# Reshaping a minibinder for a nucleotidyltransferase domain protein

Our target is a polymerase beta nucleotidyltransferase domain-containing protein from the Patescibacteria group.

Target sequence: MANNKLYDQIKTIFKKEPEILTAYVIGSTVTKKTTAESDFDLVVVVRNKRIMDSNKVYELVKHLNFPKDLDLSTVDKTSSPIFLFQIITKGELIYEKSRRDKNNFEAFTIHNYYDTAYIRNTYNKFLKDKLAPYAN

Starting minibinder: DDDDDDDDDDYFARMREALRELLDKLKEAKKNGELKSKEDVARMFYEHMKEQGFFTFNGPPDYDSVIDLLDFLKYKFGKDPEEKKILEAIKKFM

The predicted pose of the binder on its target:
Amino acid sequence: MANNKLYDQIKTIFKKEPEILTAYVIGSTVTKKTTAESDFDLVVVVRNKRIMDSNKVYELVKHLNFPKDLDLSTVDKTSSPIFLFQIITKGELIYEKSRRDKNNFEAFTIHNYYDTAYIRNTYNKFLKDKLAPYAN
Amino acid sequence: DDDDDDDDDDYFARMREALRELLDKLKEAKKNGELKSKEDVARMFYEHMKEQGFFTFNGPPDYDSVIDLLDFLKYKFGKDPEEKKILEAIKKFM
Repeated sequence: MANNKLYDQIKTIFKKEPEILTAYVIGSTVTKKTTAESDFDLVVVVRNKRIMDSNKVYELVKHLNFPKDLDLSTVDKTSSPIFLFQIITKGELIYEKSRRDKNNFEAFTIHNYYDTAYIRNTYNKFLKDKLAPYAN
Repeated sequence: DDDDDDDDDDYFARMREALRELLDKLKEAKKNGELKSKEDVARMFYEHMKEQGFFTFNGPPDYDSVIDLLDFLKYKFGKDPEEKKILEAIKKFM
């Protein structure tokens, strides 16, 4: 609520950038650490992070007055399925270029997370089973 | 290219319908004593969503990710009171 002016400034800047699709704030809502020590964690979803990397995004927003130290991350479809899933389910959406771009990222993220979840869960179960005798 | 927006809306519209059907399956399974653990519910979620064409994998998701997804969908569909009730009902099985 107190961040409406900052979010409006971010929206105005990002709207001019074809490579920027959505953006989320994830710091205190994801980490659940103390609010006084938490960074302002901004995650920017781009079409291709080789083209629009974190340095370029930082240059776009470095003049803004963030309430805490800025922690900037840039992601695209090649980023961690777990991290992307956390972004959409636990993050606060603060910018979308279009409803289509938002829905496309969300749908990809859900599909990608669940298509890779079986492999992760099977591997973790295998490791857990291998280590259980030694834990006792 | 001009129809790409409709494809994404179709995804969530299809997911909404699939979740309505899932709720009916969960209610029937509970009546029949078939829901004995959180894993049973997660398995039904995976199997139903795969049957509906959303996923191609085998095996259940972790329990917490289904809860997180349901909370996200409740937010995403939250202006429709009926959809909100369906999602809350599914969440109660979890």

Every structure here is computed rather than measured, and every outcome comes from comparing predicted interfaces.

## Proline in place of Thr56

With proline in place of Thr56, the predicted complex is less stable. This binder loop position trades a backbone hydrogen bond to the target's Asp115 for packing against that residue and His111. Proline has no amide hydrogen and stiffens the backbone, which may explain the cost. The starting design remains the current lead.

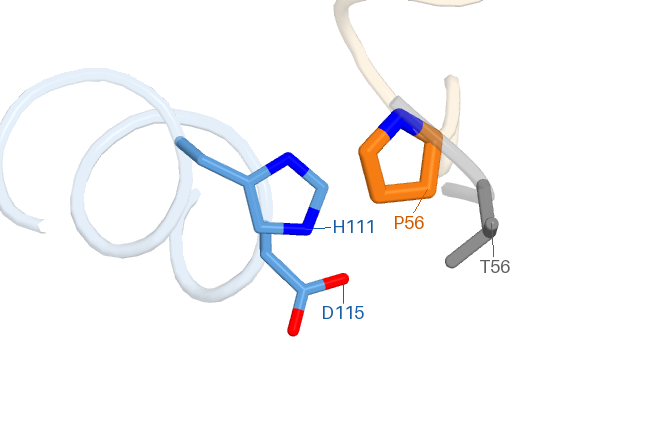
Proline (orange) in place of Thr56 (gray), with the target's His111 and Asp115 in blue. Here and below, any dashes link polar atoms that lie close in one sampled model; only those that persist from model to model count as bonds in the text.

## Isoleucine in place of Leu69

With isoleucine in place of Leu69, predicted binding is sharply reduced. Leucine, in the binder's third helix, rests against the target's Ile110 and Tyr114; the variant cannot be placed reliably. The two side chains are equal in size, so shape probably matters. We keep leucine.

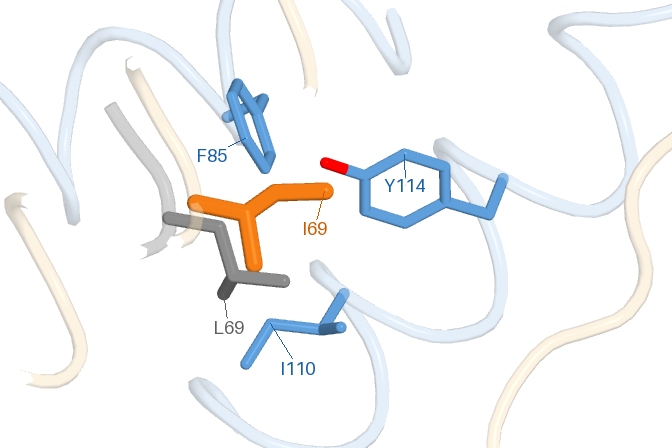
Isoleucine in place of Leu69, laid onto the earlier pose, with target Phe85, Ile110 and Tyr114.

## Leucine in place of Asp8, valine of Phe57, phenylalanine of Asn58

I flag this trio as probably looser than the current lead in the prediction. In the first helix, Asp8 meets the target's Asn103 and Asn104, while leucine only grazes Arg99. In the loop, valine loses Phe57's contacts with the target's Tyr114 and Tyr118, and position 58 just brushes Tyr118 either way. We cannot apportion blame, and we keep none.

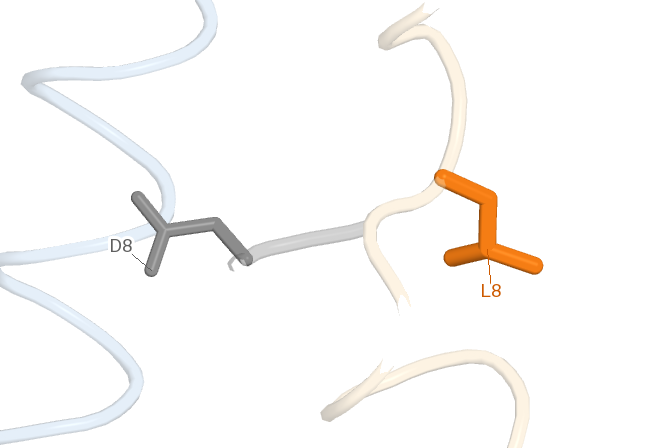
Leucine in place of Asp8, with the old binder laid onto the new pose and no target residue near enough to draw.

## Phenylalanine in place of Leu69

My prediction is that phenylalanine in place of Leu69 greatly weakens binding. Leucine's fit against the target's Ile110 and Tyr114 gives way to an uncertain binding arrangement. After isoleucine, this suggests that hydrophobicity alone is not enough here. Leucine stays.

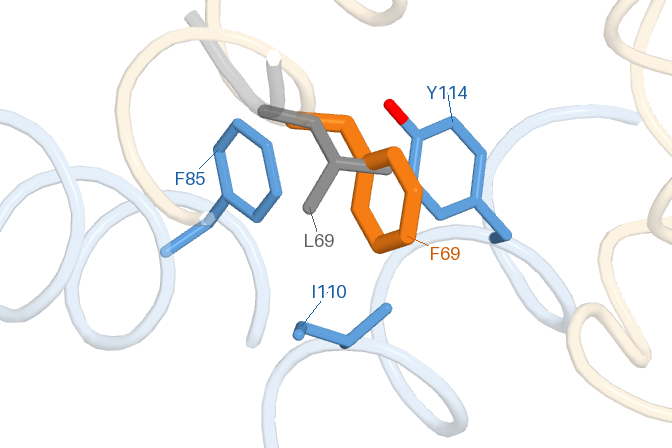
Phenylalanine in place of Leu69, laid onto the earlier pose, with target Phe85, Ile110 and Tyr114.

## Arginine in place of Tyr11

With arginine in place of Tyr11, the modelled complex is much less stable. Tyrosine, in the first helix, covers the target's Ala107; with arginine, no dependable pose emerges. A flexible, charged chain is plausibly a poor partner for that nonpolar spot, and we drop it.

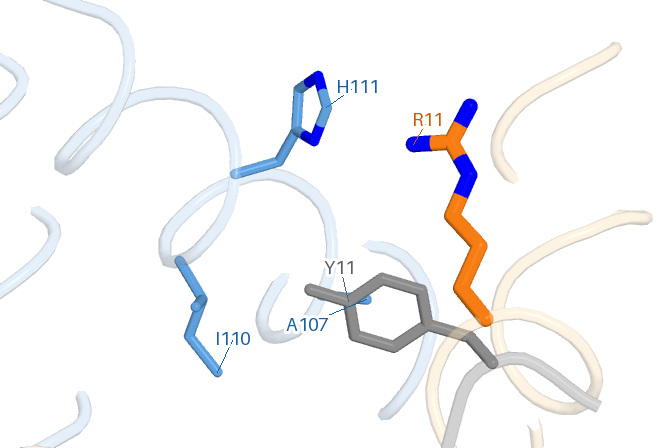
Arginine in place of Tyr11, with target Ala107, Ile110 and His111.

## Glutamate in place of Asp5

With glutamate in place of Asp5, predicted binding is essentially unaltered. Aspartate, in the binder's N-terminal tail, forms a salt bridge with the target's Arg100, while glutamate finds no lasting partner. That bridge seems to contribute little. The current lead stands.

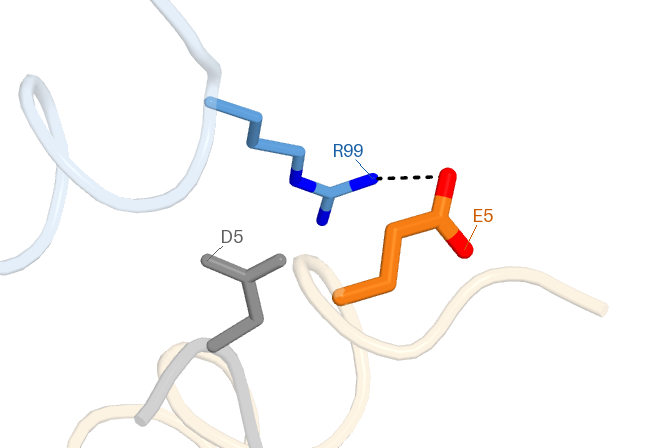
Glutamate in place of Asp5, the old binder laid onto the new pose, with target Arg99.

## Glutamine in place of Asp8

I flag glutamine in place of Asp8 as probably indistinguishable from the current lead in predicted binding. Packing against the target's Asn103 and Asn104 goes, as does the hydrogen bond to Asn104's backbone. Aspartate looks dispensable, but with no gain we leave it in.

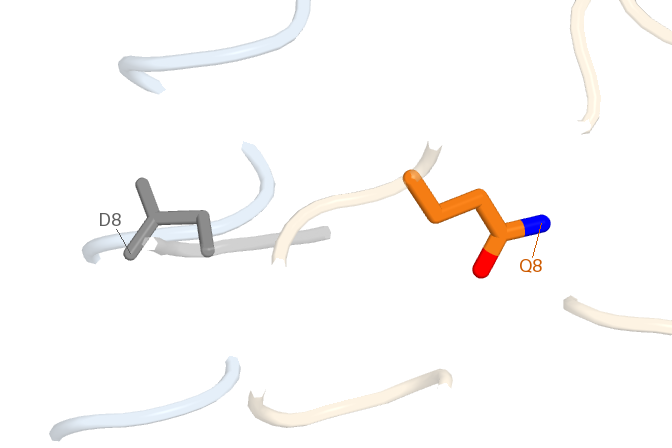
Glutamine in place of Asp8, with the old binder laid onto the new pose and no target residue within drawing range.

## Valine in place of Tyr11

I expect valine in place of Tyr11 to weaken binding severely. Tyrosine lies against the target's Ala107, whereas the variant has no trustworthy placement. Valine is nonpolar but short, and less suited to helices. Taken with arginine, it suggests the ring matters. We retain tyrosine.

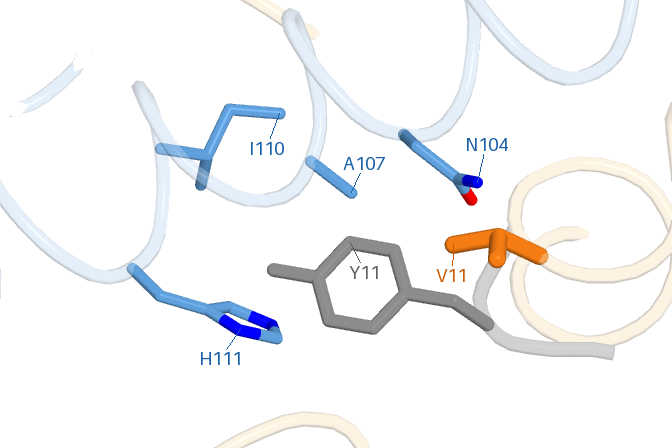
Valine in place of Tyr11, with target Asn104, Ala107, Ile110 and His111.

## Tryptophan in place of Phe54

With tryptophan in place of Phe54, the computed complex is far less stable. This loop residue hydrogen-bonds through its backbone to the target's His111, and the variant's docking is uncertain. Perhaps the larger ring disturbs the loop, though the contacts don't settle that. We discard it.

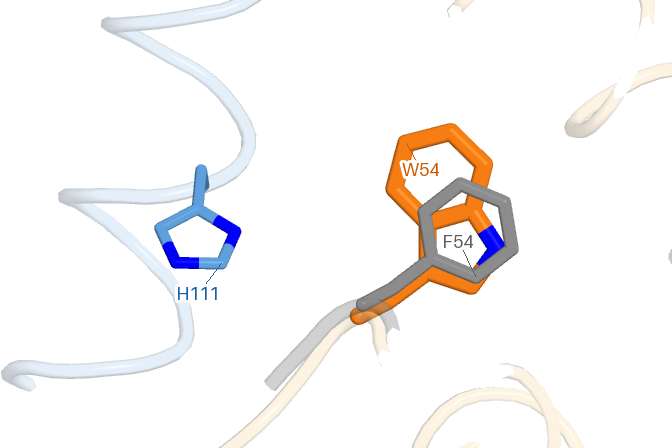
Tryptophan in place of Phe54, with target His111.

## Methionine in place of Phe72

With methionine in place of Phe72, predicted binding is greatly reduced. From the third helix, phenylalanine spans the target's Ile88, Thr89, Glu106 and Ile110. Methionine yields no convincing complex, possibly because a thin, flexible chain cannot fill that space as a ring does. Phenylalanine stays.

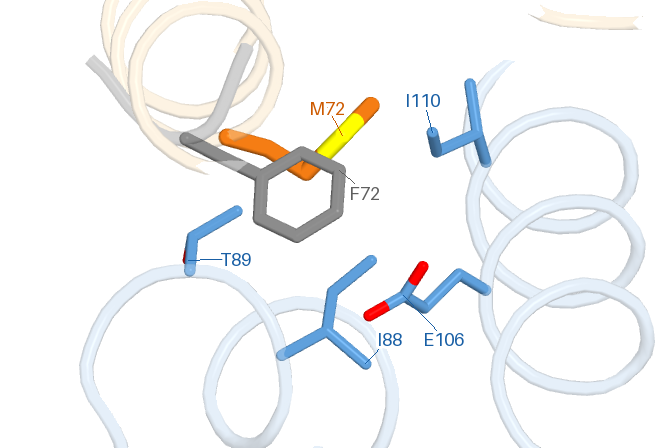
Methionine in place of Phe72, laid onto the earlier pose, with target Ile88, Thr89, Glu106 and Ile110.

## Glutamate in place of Asp1, methionine of Tyr46, lysine of Asp62

I flag this step as probably looser than the current lead, as modelled. The tail's tip loses a faint contact with the target's Arg100. Methionine, in the second helix, preserves packing against the target's Tyr114. Lysine gives up a loop hydrogen bond to the target's Tyr113 and merely skims Asn121. Other contacts shift too, so the cause is unresolved. None carries forward.

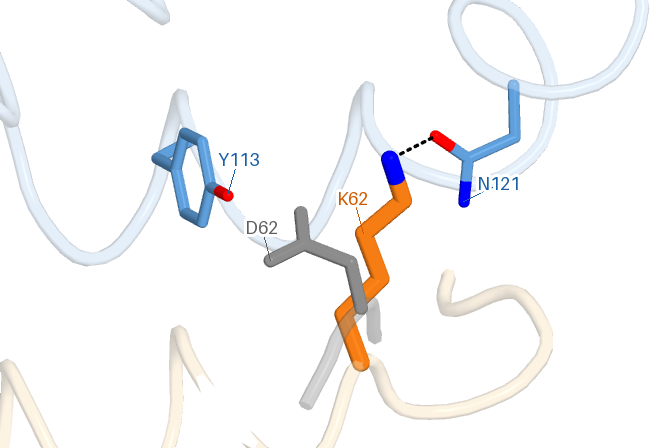
Lysine in place of Asp62, with target Tyr113 and Asn121.

## Glycine in place of Asp8

My prediction is that glycine in place of Asp8 strengthens binding. Packing against the target's Asn103 and Asn104 disappears, and the binder's own backbone now hydrogen-bonds to Asn104. Elsewhere, binder Pro60 loses its backbone bond to the target's Asn121. Since glutamine changes little, glycine's smallness or flexibility is a likelier explanation than charge removal. This becomes the current lead.

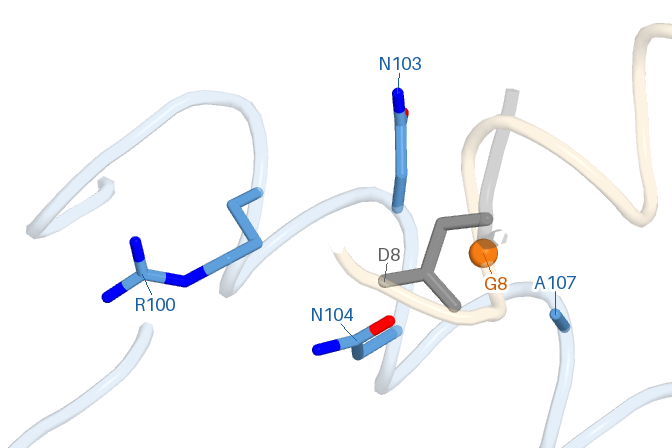
Glycine in place of Asp8, with target Arg100, Asn103, Asn104 and Ala107.

## Serine in place of Asp9 and Phe12, tryptophan of Asp68

Following these replacements, the predicted complex is much less stable. In the current lead, Asp9 and Asp68 form salt bridges with the target's Arg99 and Lys90, respectively. Phe12, in the first helix, nestles among the target's Asn103, Glu106, Ala107 and Ile110. The variant has no reliable pose, and losing either charge or the ring could contribute. We set it aside.

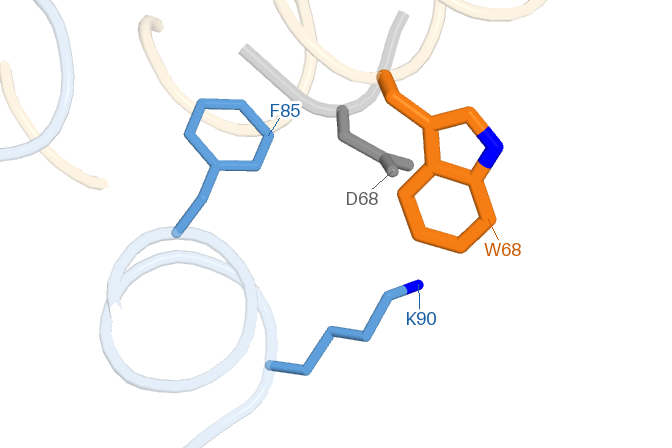
Tryptophan in place of Asp68, laid onto the earlier pose, with target Phe85 and Lys90.

## Isoleucine in place of Asp6

With isoleucine in place of Asp6, predicted binding is enhanced. The tail's aspartate hardly reaches the target's Arg100 and Asn104, whereas isoleucine settles against its Ala107 and His111. A hydrophobic side chain probably suits that methyl group and ring better. Binder Pro60 also regains its bond to the target's Asn121. This is now the current lead, with Gly8 retained.

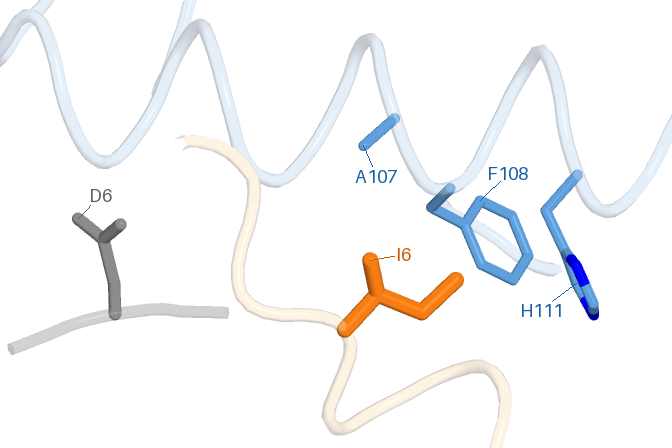
Isoleucine in place of Asp6, the old binder laid onto the new pose, with target Ala107, Phe108 and His111.

## Phenylalanine in place of Tyr11 and Leu69, tyrosine of Phe55

I flag this combination as probably far looser than the current lead in the prediction. Position 11 keeps the target's Ala107 and Ile110 but loses His111, and position 55 lets go of the target's Tyr114. The binder loop's backbone bonds to the target's His111 and Asp115 also vanish. Phe69 still meets the target's Ile110 and Tyr114; its earlier showing makes it a suspect, though this step cannot isolate it. We keep none.

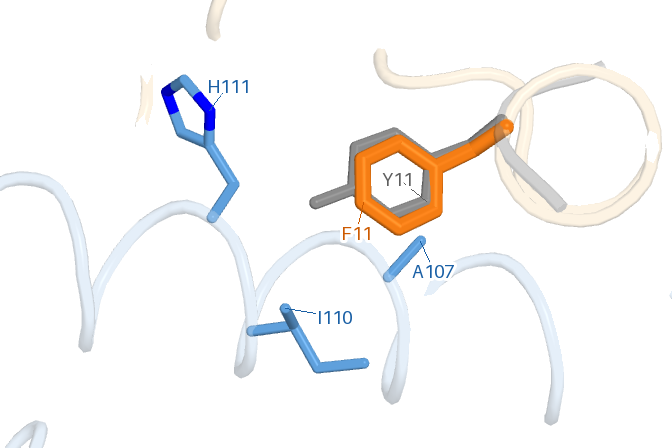
Phenylalanine in place of Tyr11, with target Ala107, Ile110 and His111.

## Leucine in place of Asp3, phenylalanine of Asp4, serine of Phe54

I expect these replacements together to strengthen binding. In the tail, Asp3 lies against the target's Phe108 and His111, near the like-charged Asp115; leucine moves to the target's Arg47 and Lys77. Asp4 offers only a backbone bond to Lys77, while phenylalanine fits among the target's Leu21, Lys77, Asn104, Phe105 and Phe108. Serine loses Phe54's backbone bond to the target's His111. Added nonpolar burial and relieved repulsion may explain the gain, but no single replacement can take the credit. We keep all three.

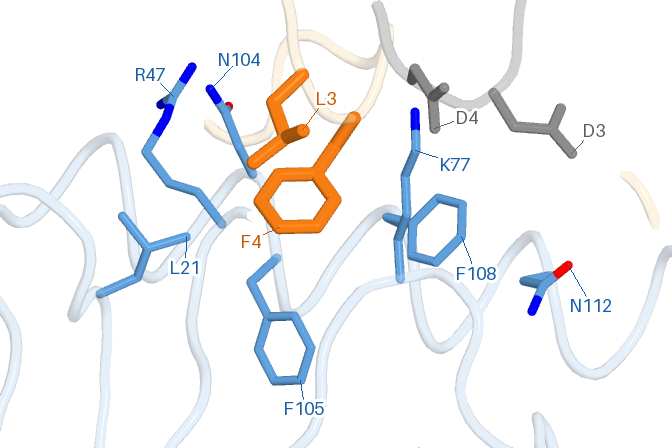
Phenylalanine in place of Asp4 and leucine in place of Asp3, with target residues including Leu21, Arg47, Lys77, Phe105 and Phe108.

## The resulting design and what the target wants

The best design carries Leu3, Phe4, Ile6, Gly8 and Ser54, and is predicted to bind far better than the start, with a confidently modelled interface.

Final sequence: DDLFDIDGDDYFARMREALRELLDKLKEAKKNGELKSKEDVARMFYEHMKEQGSFTFNGPPDYDSVIDLLDFLKYKFGKDPEEKKILEAIKKFM

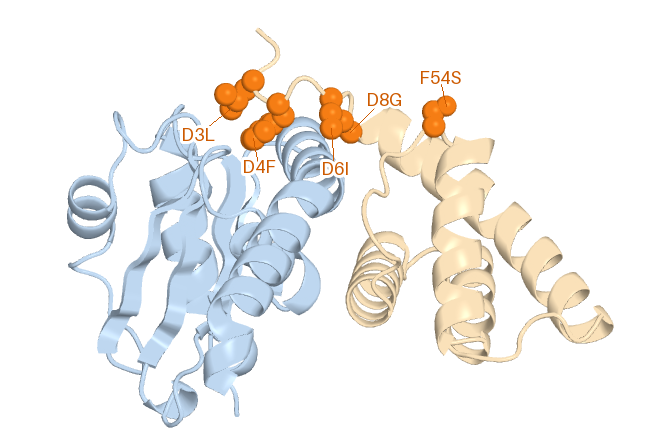
The whole final complex, with the target pale blue, the binder pale orange and side chains that differ from the start as orange spheres.

The predictions favor a closely fitted hydrophobic core against the target helix bearing Ala107, Ile110 and Tyr114. On the binder, that means tyrosine at 11, leucine at 69 and phenylalanine at 72, probably joined by Phe12. Around this core, binder Asp9, Asp68 and Lys76 pair with the target's Arg99, Lys90 and Glu106, while binder Asp62 and Ser65 hydrogen-bond to the target's Tyr113 and Tyr114, although no step isolates these polar contacts.

Near the binder's N-terminus, the predictions favor glycine at 8, isoleucine at 6 and, as a package with Ser54, hydrophobic residues at 3 and 4 that extend the interface to the target's Leu21 and Phe105. They argue against proline at binder position 56, tryptophan at 54, reshaping Leu69, and giving up the rings at 11 and 72.